Sequence changes in a minibinder against LptC

The target is the bacterial LPS export ABC transporter periplasmic protein LptC.

Target sequence: MIGNFCYHSSVKKVFWLIIMFFVMGCYYDVEPPVIKVEPKITKNDVLLVAKEFKYMGLDVKTRVKSWELISESSIVYKNDEVHLENIEIKFYKKGKIVSVLKGDRGKLYSKKNSAEILTNVVLENYENNTKILSSRLIWDGNRRLIYNTLEDKTTIISREAVLKGTGLRTTPEVYPLELQNVEAVVQ

Starting binder sequence: DTFSFPGYTFDFDKLKIGIRDGYLEFKVDDFTFEFENVDGEVTLKIISPFGISEFNFEENKDIFAFVKRILSEVDEERQAELLEKLRELLQ

A model of the two together, with the target as the first chain:
């Protein structure tokens, strides 16, 4: 009928998008109720469901394993979030595990090279025998930074002291270490 | 008009597909998607510039839905061929 419709593949995509725009406009002449779903992920936003998940984070320069995340389940969403249950992150330095971070729930942001770990969060460093306890820790793989906010109560247990505070900033080596609103308990 | 996963937009003109017994891979840009069936257990490995992800699937329908979404910009005949090869992989 029309050989020009081989080009209509591109035109049909544009036309389809225009139709979707008009249809969305007709359905969205009122404040769109879909916007209220934006902070909460629905079943329709799921890309992938897995029963076991492993993520190997690589050092940008050396391409060797820098960190490794394991979880018992994962759900990948269209918004680039990977939601995880029962998480363990091993941190490496020169091929050796220096610390392990665990938590009950979390999110992986692979494009950002980062993870957020929630609920019963424990970071244990084996080189200095330090434990860090919190309800929330954030891992920034690009900056090699472990941190939280001024609303996140944090307990640091070492051989020398127990420190309690908020607003943690540290590394997998637990050095340097910054903590705000500090209440120290010696021994 | 492009698919993001996870938040990456692919150039499907450079899509490369490899198929072997018990193994299916897609290569697009700097990403490799590897499906491997070992004794009925199917895993997906995603090799990316950011890291390497490895998934064990809950259900085979999730594999098909995932592949369909990745290949949404591929013509229907080629998409159907790839989905049939994936179906053979899962058996």
């Amino acid at each position: 009928m029309i050989g020009n419709f081989c080009y209509h593949s591109s035109v049909k995509k544009v036309f389809w998008l225009i139709i979707m725009f008009f249809v969305m406009g007709c359905y969205y002449d009122v404040e769109p109720p879909v916007i209220k779903v934006e902070p909460k992920i629905t079943k329709n936003d799921v890309l992938l469901v897995a029963k076991e998940f492993k993520y190997m984070g690589l050092d940008v320069k050396t391409r060797v394993k820098s960190w490794e995340l394991i979880s018992e389940s994962s759900i990948v969403y269209k918004n680039d979030e990977v939601h995880l249950e029962n998480i363990e992150i091993k941190f490496y330095k020169k091929g050796k595990i220096v610390s392990v971070l665990k938590g009950d729930r979390g999110k992986l942001y692979s494009k950002k090279n980062s993870a957020e770990i929630l609920t019963n969060v424990v970071l244990e460093n084996y080189e200095n025998n330090t434990k860090i306890l919190s309800s929330r820790l954030i891992w920034d793989g690009n900056r090699r930074l472990i941190y939280n906010t001024l609303e996140d109560k944090t307990t640091i247990i070492s051989r020398e002291a127990v420190l309690k505070g908020t607003g943690l900033r540290t590394t997998p080596e637990v050095y340097p270490l910054e903590l705000q609103n500090v209440e120290a308990v010696v021994q | 008009d492009t698919f993001s996963f996870p938040g990456y937009t692919f150039d499907f003109d450079k899509l490369k597909i490899g198929i072997r017994d018990g193994y299916l891979e897609f290569k697009v840009d700097d990403f490799t998607f590897e499906f491997e069936n070992v004794d009925g257990e199917v895993t997906l490995k995603i090799i990316s510039p950011f890291g390497i992800s490895e998934f064990n699937f809950e259900e085979n329908k999730d594999i098909f839905a995932f592949v369909k979404r990745i290949l949404s910009e591929v013509d229907e005949e080629r998409q159907a061929e790839l989905l049939e090869k994936l179906r053979e992989l899962l058996q």

All structures and binding effects described here come from computational prediction, not laboratory measurement.

Trial 1. Leu44Asn and Gly51Leu on the binder: predicted binding is down against the parent sequence, here the starting design. In the parent, strand residue Leu44 only grazes target Leu48, and loop residue Gly51 brushes target Tyr55 and Met56. The variant cannot be placed reliably on the target. A loop that needs glycine's small size or flexibility could explain this, but neither change is tested alone. Both are dropped.

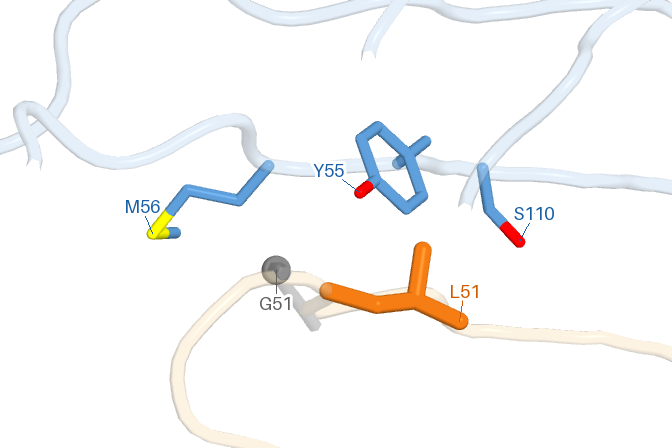
Gly51Leu, with the variant laid onto the parent's pose, shows the old residue in gray, the new one in orange and target Tyr55, Met56 and Ser110 in blue. Only one of the repeated predictions is pictured each time, with dashes for its possible hydrogen bonds; only those that persist from model to model count as bonds in the text.

Trial 2. With Leu44Asn, Phe50Tyr, Phe66Tyr and Arg69Lys, the binder is predicted to bind about as before. Both tyrosines preserve the old packing, loop position 50 against target Ser110 and Lys111, and helix position 66 against target Leu48. Lys69 gains a salt bridge to target Asp80 and a hydrogen bond to the backbone of target Lys78. However, the pose shifts, and binder Phe5 and Phe55 both lose target Val76, so gains and losses may cancel. Asn44 makes no lasting contact. The parent stays.

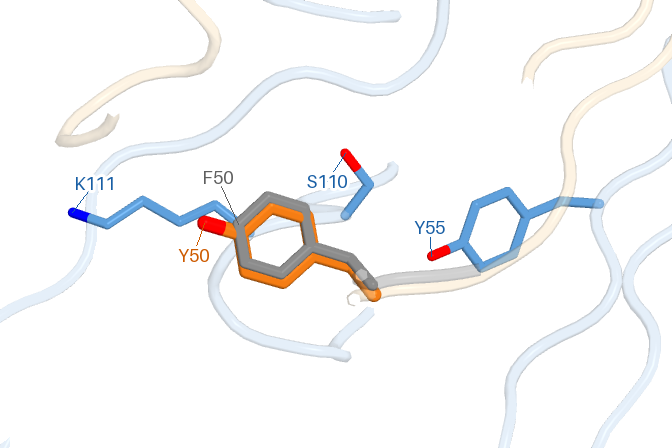
Phe50Tyr is shown with target Tyr55, Ser110 and Lys111.

Trial 3. In silico, the Pro6Met variant's affinity improves greatly over the parent sequence. The loop proline rests against target Asp80, whereas methionine reaches target Val82, a better chemical match for a nonpolar side chain. As the binder resettles, its Tyr8 hydrogen-bonds to the backbone of target Ser110 and Lys111, while its Phe50 stops packing there. Both the hydrophobic contact and a backbone freed from proline's ring may contribute. Met6 is carried forward.

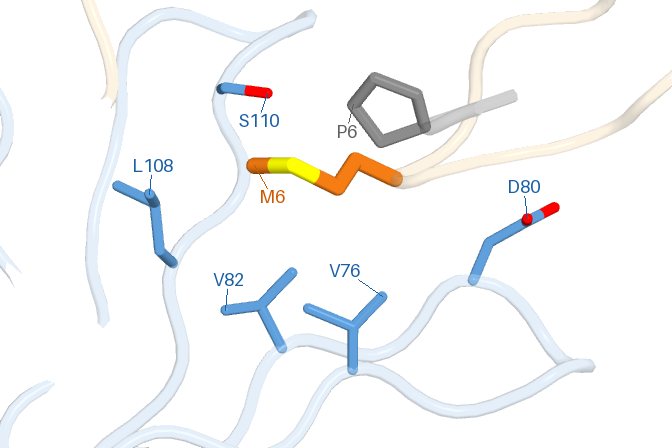
Pro6Met is shown among target Val76, Asp80, Val82, Leu108 and Ser110.

Trial 4. Carrying Met6Pro, Tyr8Leu, Phe50Asp and Ile52Thr, the binder forms a predicted interaction far weaker than that of the parent sequence. No dependable pose emerges, so only the old contacts offer clues. The changes undo the Met6 gain, remove Tyr8's hydrogen-bonding hydroxyl, put a charge near target Tyr55 and Leu58, and make the strand residue lying against target Met56 more polar. Any of these could hurt, and none is kept.

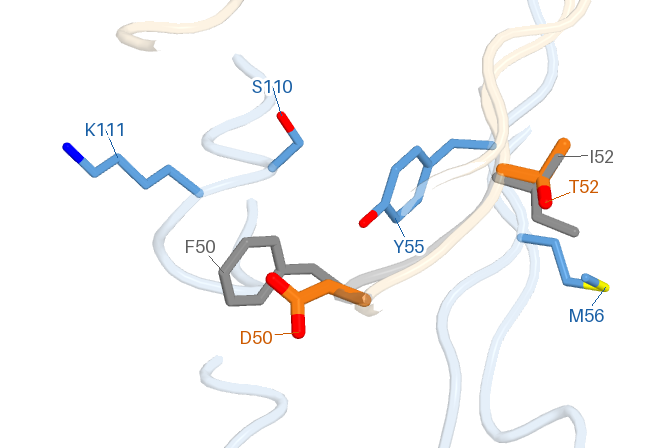
Phe50Asp and Ile52Thr appear with target Tyr55, Met56, Ser110 and Lys111.

Trial 5. For the Met6Lys and Arg69Phe variant, the computed result is a large loss of binding relative to the parent sequence. Lys6 makes a backbone hydrogen bond to target Asp80 but gives up target Val82, and binder Tyr8 loses its hydrogen bonds as the pose moves. Phe69 lies against target Leu47 and Lys78, without arginine's bond to the Leu47 backbone. Charge at a hydrophobic site is a plausible cause, though Phe69 may share the blame. Both are discarded.

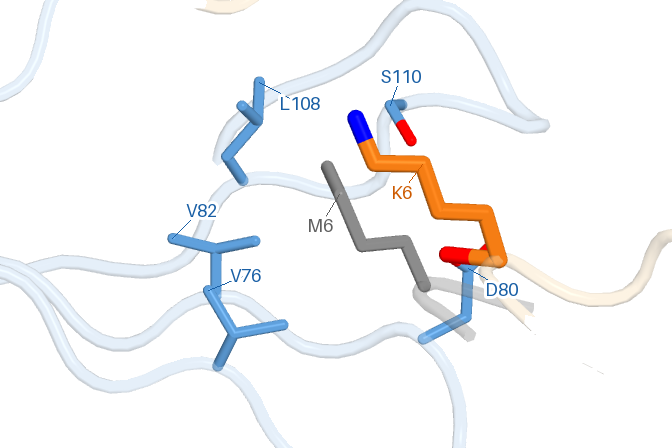
Met6Lys is drawn with target Val76, Asp80, Val82, Leu108 and Ser110.

Trial 6. After Glu54Thr, the predicted affinity is about the same. This residue sits on the binder strand that pairs with a target strand, and either side chain leaves the backbone hydrogen bond with target Lys54 intact. A contact made through the main chain would explain the tolerance. A shift in pose brings binder Phe5 onto target Leu47 without evident benefit, and the parent is unchanged.

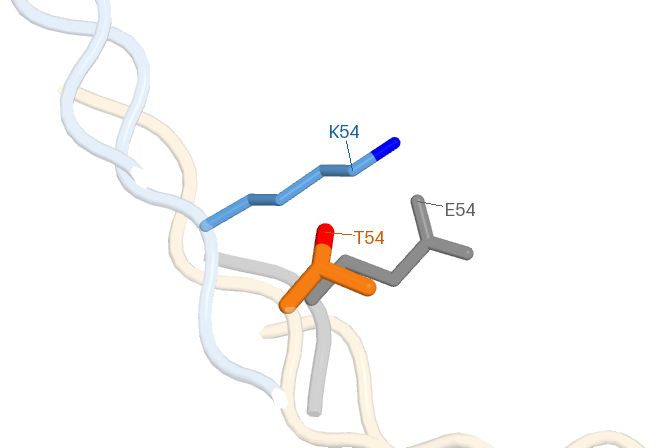
Glu54Thr is shown beside target Lys54, with the old binder laid onto the new pose.

Trial 7. Tyr8Glu on the binder: modelled binding is down against the parent sequence. The strand tyrosine lies against target Ser110 and Lys111 and hydrogen-bonds to their backbone. Glutamate trades this for a salt bridge with Lys111, and in the altered pose binder Met6 leaves target Val82. The charge pair apparently cannot repay those losses, even with binder Phe50 returning to target Ser110 and Lys111. Tyr8 stays.

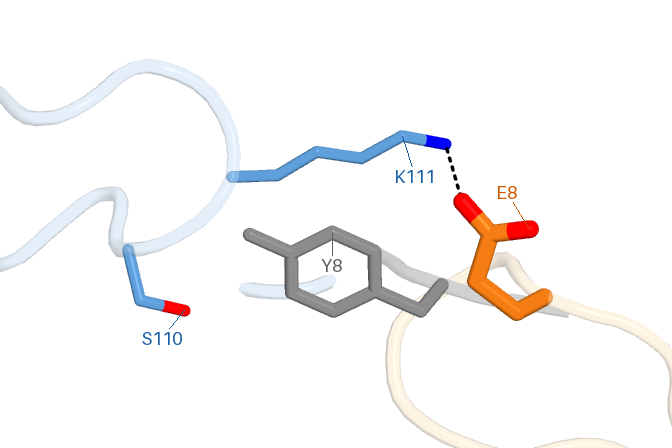
Tyr8Glu is shown next to target Ser110 and Lys111.

Trial 8. Given Arg69Glu, the binder is expected to bind much as before. This helix residue still packs against target Leu47, although the pose moves and the hydrogen bond to the Leu47 backbone disappears. Since reversing the charge does so little, even with target Lys78 nearby, charge seems unimportant here. The parent keeps Arg69.

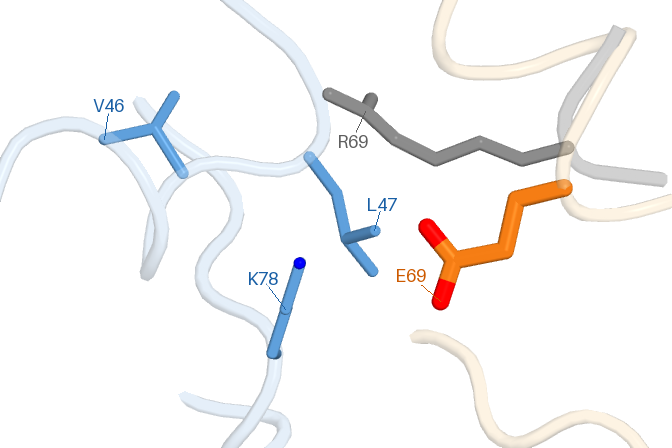
Arg69Glu appears with target Val46, Leu47 and Lys78.

Trial 9. In silico, the affinity of the Pro49Asp and Glu54Arg variant declines relative to the parent sequence. Loop residue Pro49 makes a backbone hydrogen bond to target Arg63, which aspartate replaces with packing and a salt bridge. Arg54 retains the backbone pairing with target Lys54. The contacts do not explain the decline; a looser loop or a positive charge near that lysine are possibilities. Neither change is kept.

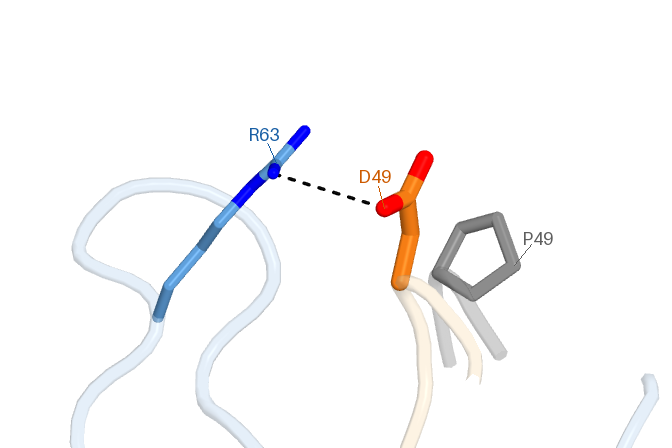
Pro49Asp is shown beside target Arg63.

Trial 10. Carrying Ser53Pro and Asn56Thr, the binder forms a predicted interaction stronger than that of the parent sequence. Both lie on the pairing strand. Where serine packs only against target Phe53, proline also meets target Tyr55. Thr56 preserves the backbone bonds to target Lys51 and Glu52 and extends its packing from Glu52 to both. Proline often disrupts strands, but here its nonpolar ring may suit the aromatic surface, while threonine generally favors strand geometry. The pair goes forward, with the credit unresolved.

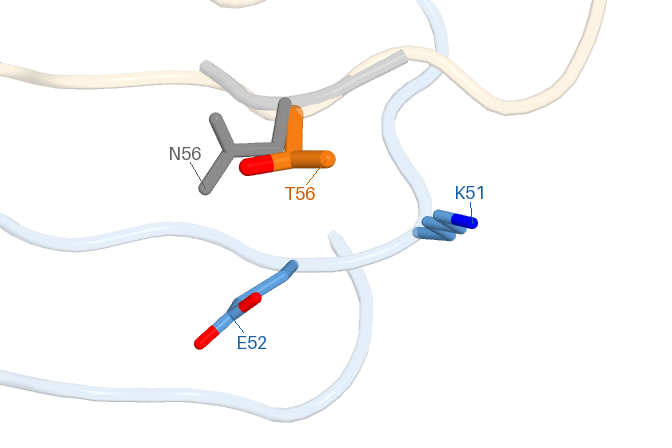
Asn56Thr is drawn with target Lys51 and Glu52.

Trial 11. For the Phe50Tyr and Arg69Gln variant, the computed result is a gain in binding over the parent sequence. Position 50 only skims the target with either ring. In this parent, Arg69 rests on target Leu47, close to the positive target Lys78. Glutamine keeps the packing, removes the like charge and hydrogen-bonds to the Leu47 backbone. That bond may help, whereas trial 8 argues against charge relief alone, and Tyr50 could also contribute. Both changes are adopted.

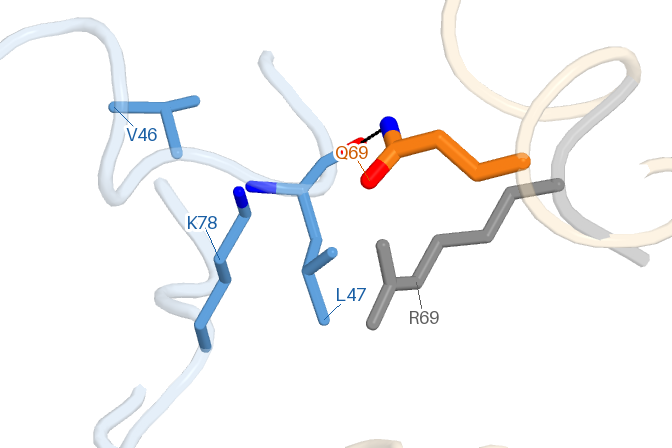
Arg69Gln appears with target Val46, Leu47 and Lys78.

Trial 12. After Ile47Leu, Glu54Thr, Ile70Met and Glu73Gly, the predicted affinity is higher. Binder positions 47, 70 and 73, in a strand, a helix and a loop respectively, make no lasting target contact before or after. Thr54 keeps the backbone bond to target Lys54, and it made no real difference alone in trial 6. Binder Glu41 even loses a salt bridge to target Lys51. The contacts leave the gain unexplained, though an effect within the binder's own fold is possible. All four join the parent.

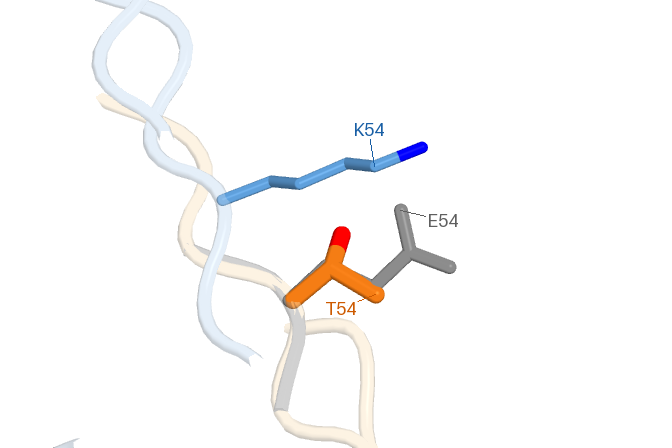
Glu54Thr is shown next to target Lys54.

Trial 13. Phe5Val, Ile52Leu, Pro53Ala and Glu58Lys on the binder: predicted binding is down against the parent sequence. Positions 52, 53 and 58 keep their target partners. The smaller Val5, however, packs against target Leu47 instead of spanning target Leu48 and Val76, and neighboring Met6 loses its backbone bond to target Ser110. Losing the ring from the first strand is the likeliest cause, though it is not isolated. The set is dropped.

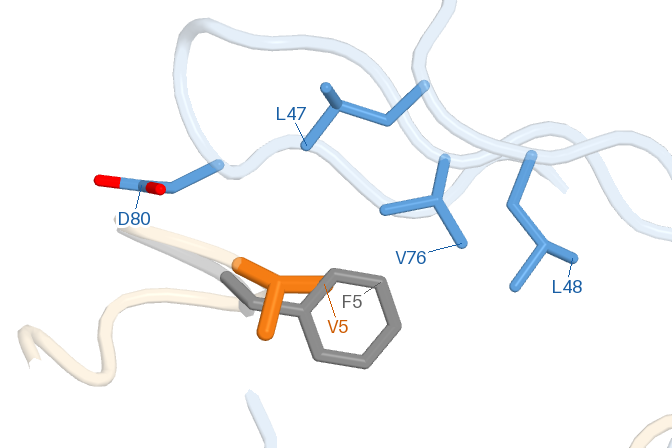
Phe5Val is shown among target Leu47, Leu48, Val76 and Asp80.

Trial 14. With Ser4Asp and Thr54Val, the binder is predicted to bind far less readily. Ser4, on the first strand, hydrogen-bonds to target Asp80, whereas aspartate hardly contacts it and may be repelled. Val54 packs against target Tyr55 and pairs with the backbone of target Met56 instead of Lys54, suggesting that the strand has slipped out of register. Binder Phe3, Phe5 and Gly7 also lose contacts. Either change could drive the rearrangement, and neither is kept.

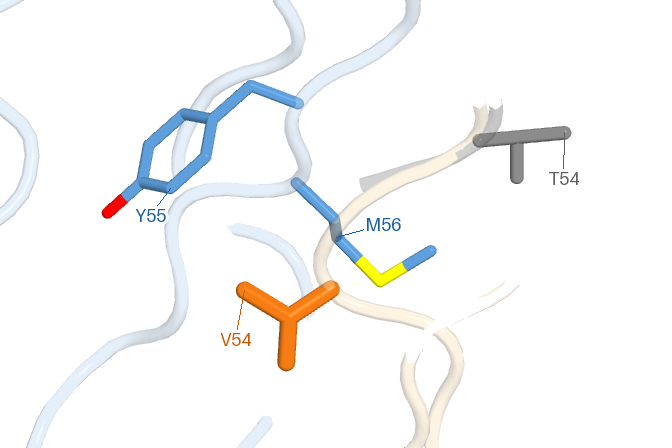
Thr54Val is drawn with target Tyr55 and Met56, with the old binder laid onto the new pose.

Trial 15. In silico, the affinity of the Met6Gln and Tyr8Phe variant falls below that of the parent sequence. Gln6 still reaches target Val82 and hydrogen-bonds to target Ser110, but lacks methionine's contact with target Val76. Phe8 lies against target Lys111 just as tyrosine does, while binder Ser4 loses its bond to target Asp80. This fits a hydrophobic preference at position 6, although the missing Tyr8 hydroxyl could matter too. The parent stands.

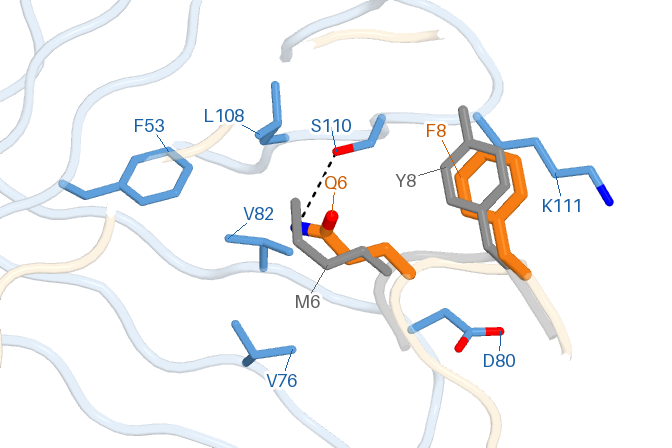
Met6Gln and Tyr8Phe appear with target residues including Val76, Val82, Ser110 and Lys111.

Trial 16. Carrying Met6His, Ser48Asn, Phe55Tyr and Thr56Ile, the binder forms a modelled interaction far weaker than that of the parent sequence. The variant has no trustworthy pose. In the parent, Met6 contacts target Val76 and Val82, and Phe55 nestles among target Leu48, Ala50, Phe53 and Val76, so added polarity may be costly at both sites. Ser48 only grazes target Leu58, while Thr56 pairs with target Lys51 and Glu52. The effects cannot be separated, and all four changes are discarded.

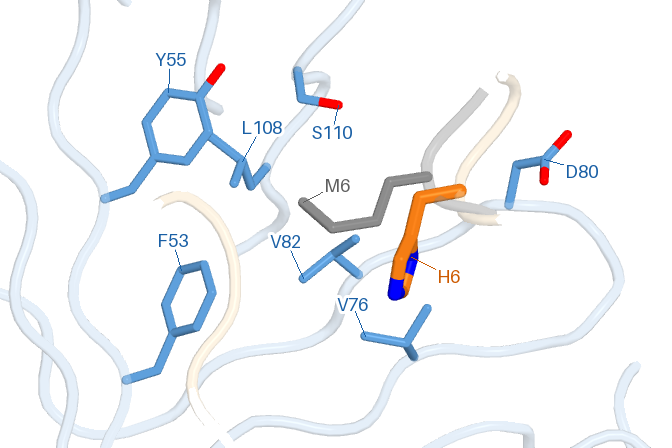
Met6His is shown near target Phe53, Val76, Val82 and Leu108, with the variant laid onto the parent's pose.

Trial 17. For the Tyr8Lys and Phe66Asn variant, the computed result is a large loss of binding relative to the parent sequence. Lys8 gives up the packing against target Lys111, perhaps through charge repulsion. Asn66 still touches target Leu48, but a small polar side chain probably covers it poorly and may weaken the helix's own packing. Binder Phe3, Ser4 and Gln69 lose contacts, and new ones from binder Glu41 and Phe57 evidently do not compensate. Neither change is kept.

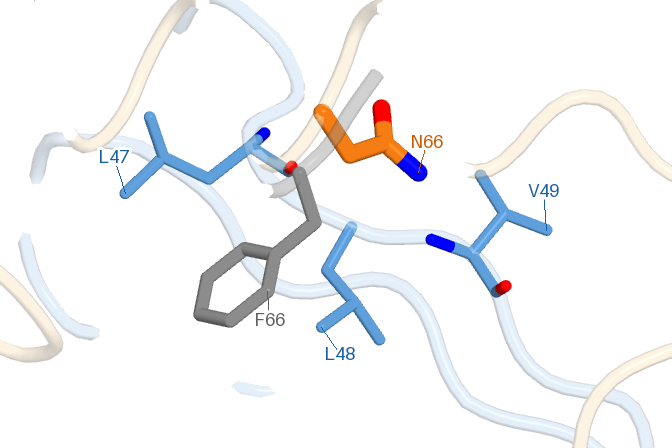
Phe66Asn is drawn with target Leu47, Leu48 and Val49.

The best design overall comes from trial 12 and is predicted to bind far better than the start, with a confidently modelled interface. It carries Pro6Met, Ile47Leu, Phe50Tyr, Ser53Pro, Glu54Thr, Asn56Thr, Arg69Gln, Ile70Met and Glu73Gly.

Final binder sequence: DTFSFMGYTFDFDKLKIGIRDGYLEFKVDDFTFEFENVDGEVTLKILSPYGIPTFTFEENKDIFAFVKQMLSGVDEERQAELLEKLRELLQ

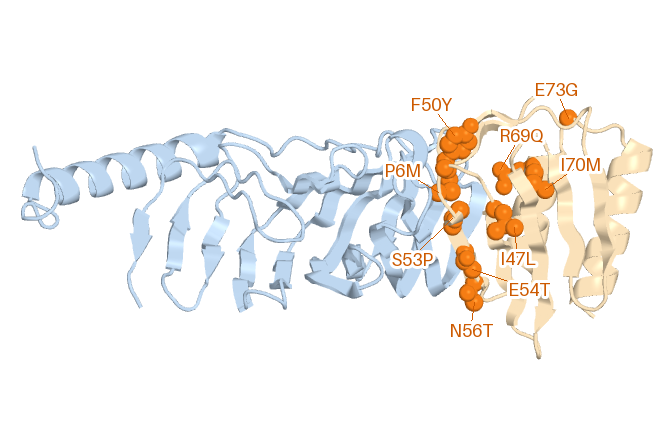
The final complex has the target in pale blue and the binder in pale orange, with side chains that differ from the start as orange spheres.

For this target, the predictions favor strand pairing supported by hydrophobic packing. Binder positions 52, 54 and 56 bond to the backbone of the target strand running from Lys51 to Met56, with threonine suitable at the latter two. Along that strand, binder Ile52 covers target Met56, Pro53 meets target Phe53 and Tyr55, and Phe55 occupies the patch formed by target Leu48, Ala50, Phe53 and Val76. Binder Phe3, Phe5, Phe57 and Phe66 add aromatic cover around target Leu47 and Leu48.

The clearest single preferences are for flexible, nonpolar methionine over proline at binder position 6, facing target Val76 and Val82, and for tyrosine over glutamate at position 8, against target Lys111. Neutral hydrogen-bonding residues appear to suit position 4, beside target Asp80, and the more tolerant position 69, beside target Leu47.

The predictions disfavor charge at binder position 8 and, on the weaker evidence of combined changes, polar residues at 6, 55 or 66, a small residue at 5, an acid at 4 and bulk at 51. They also give little reason to chase salt bridges, since no variant that gains one is predicted to bind better than its parent.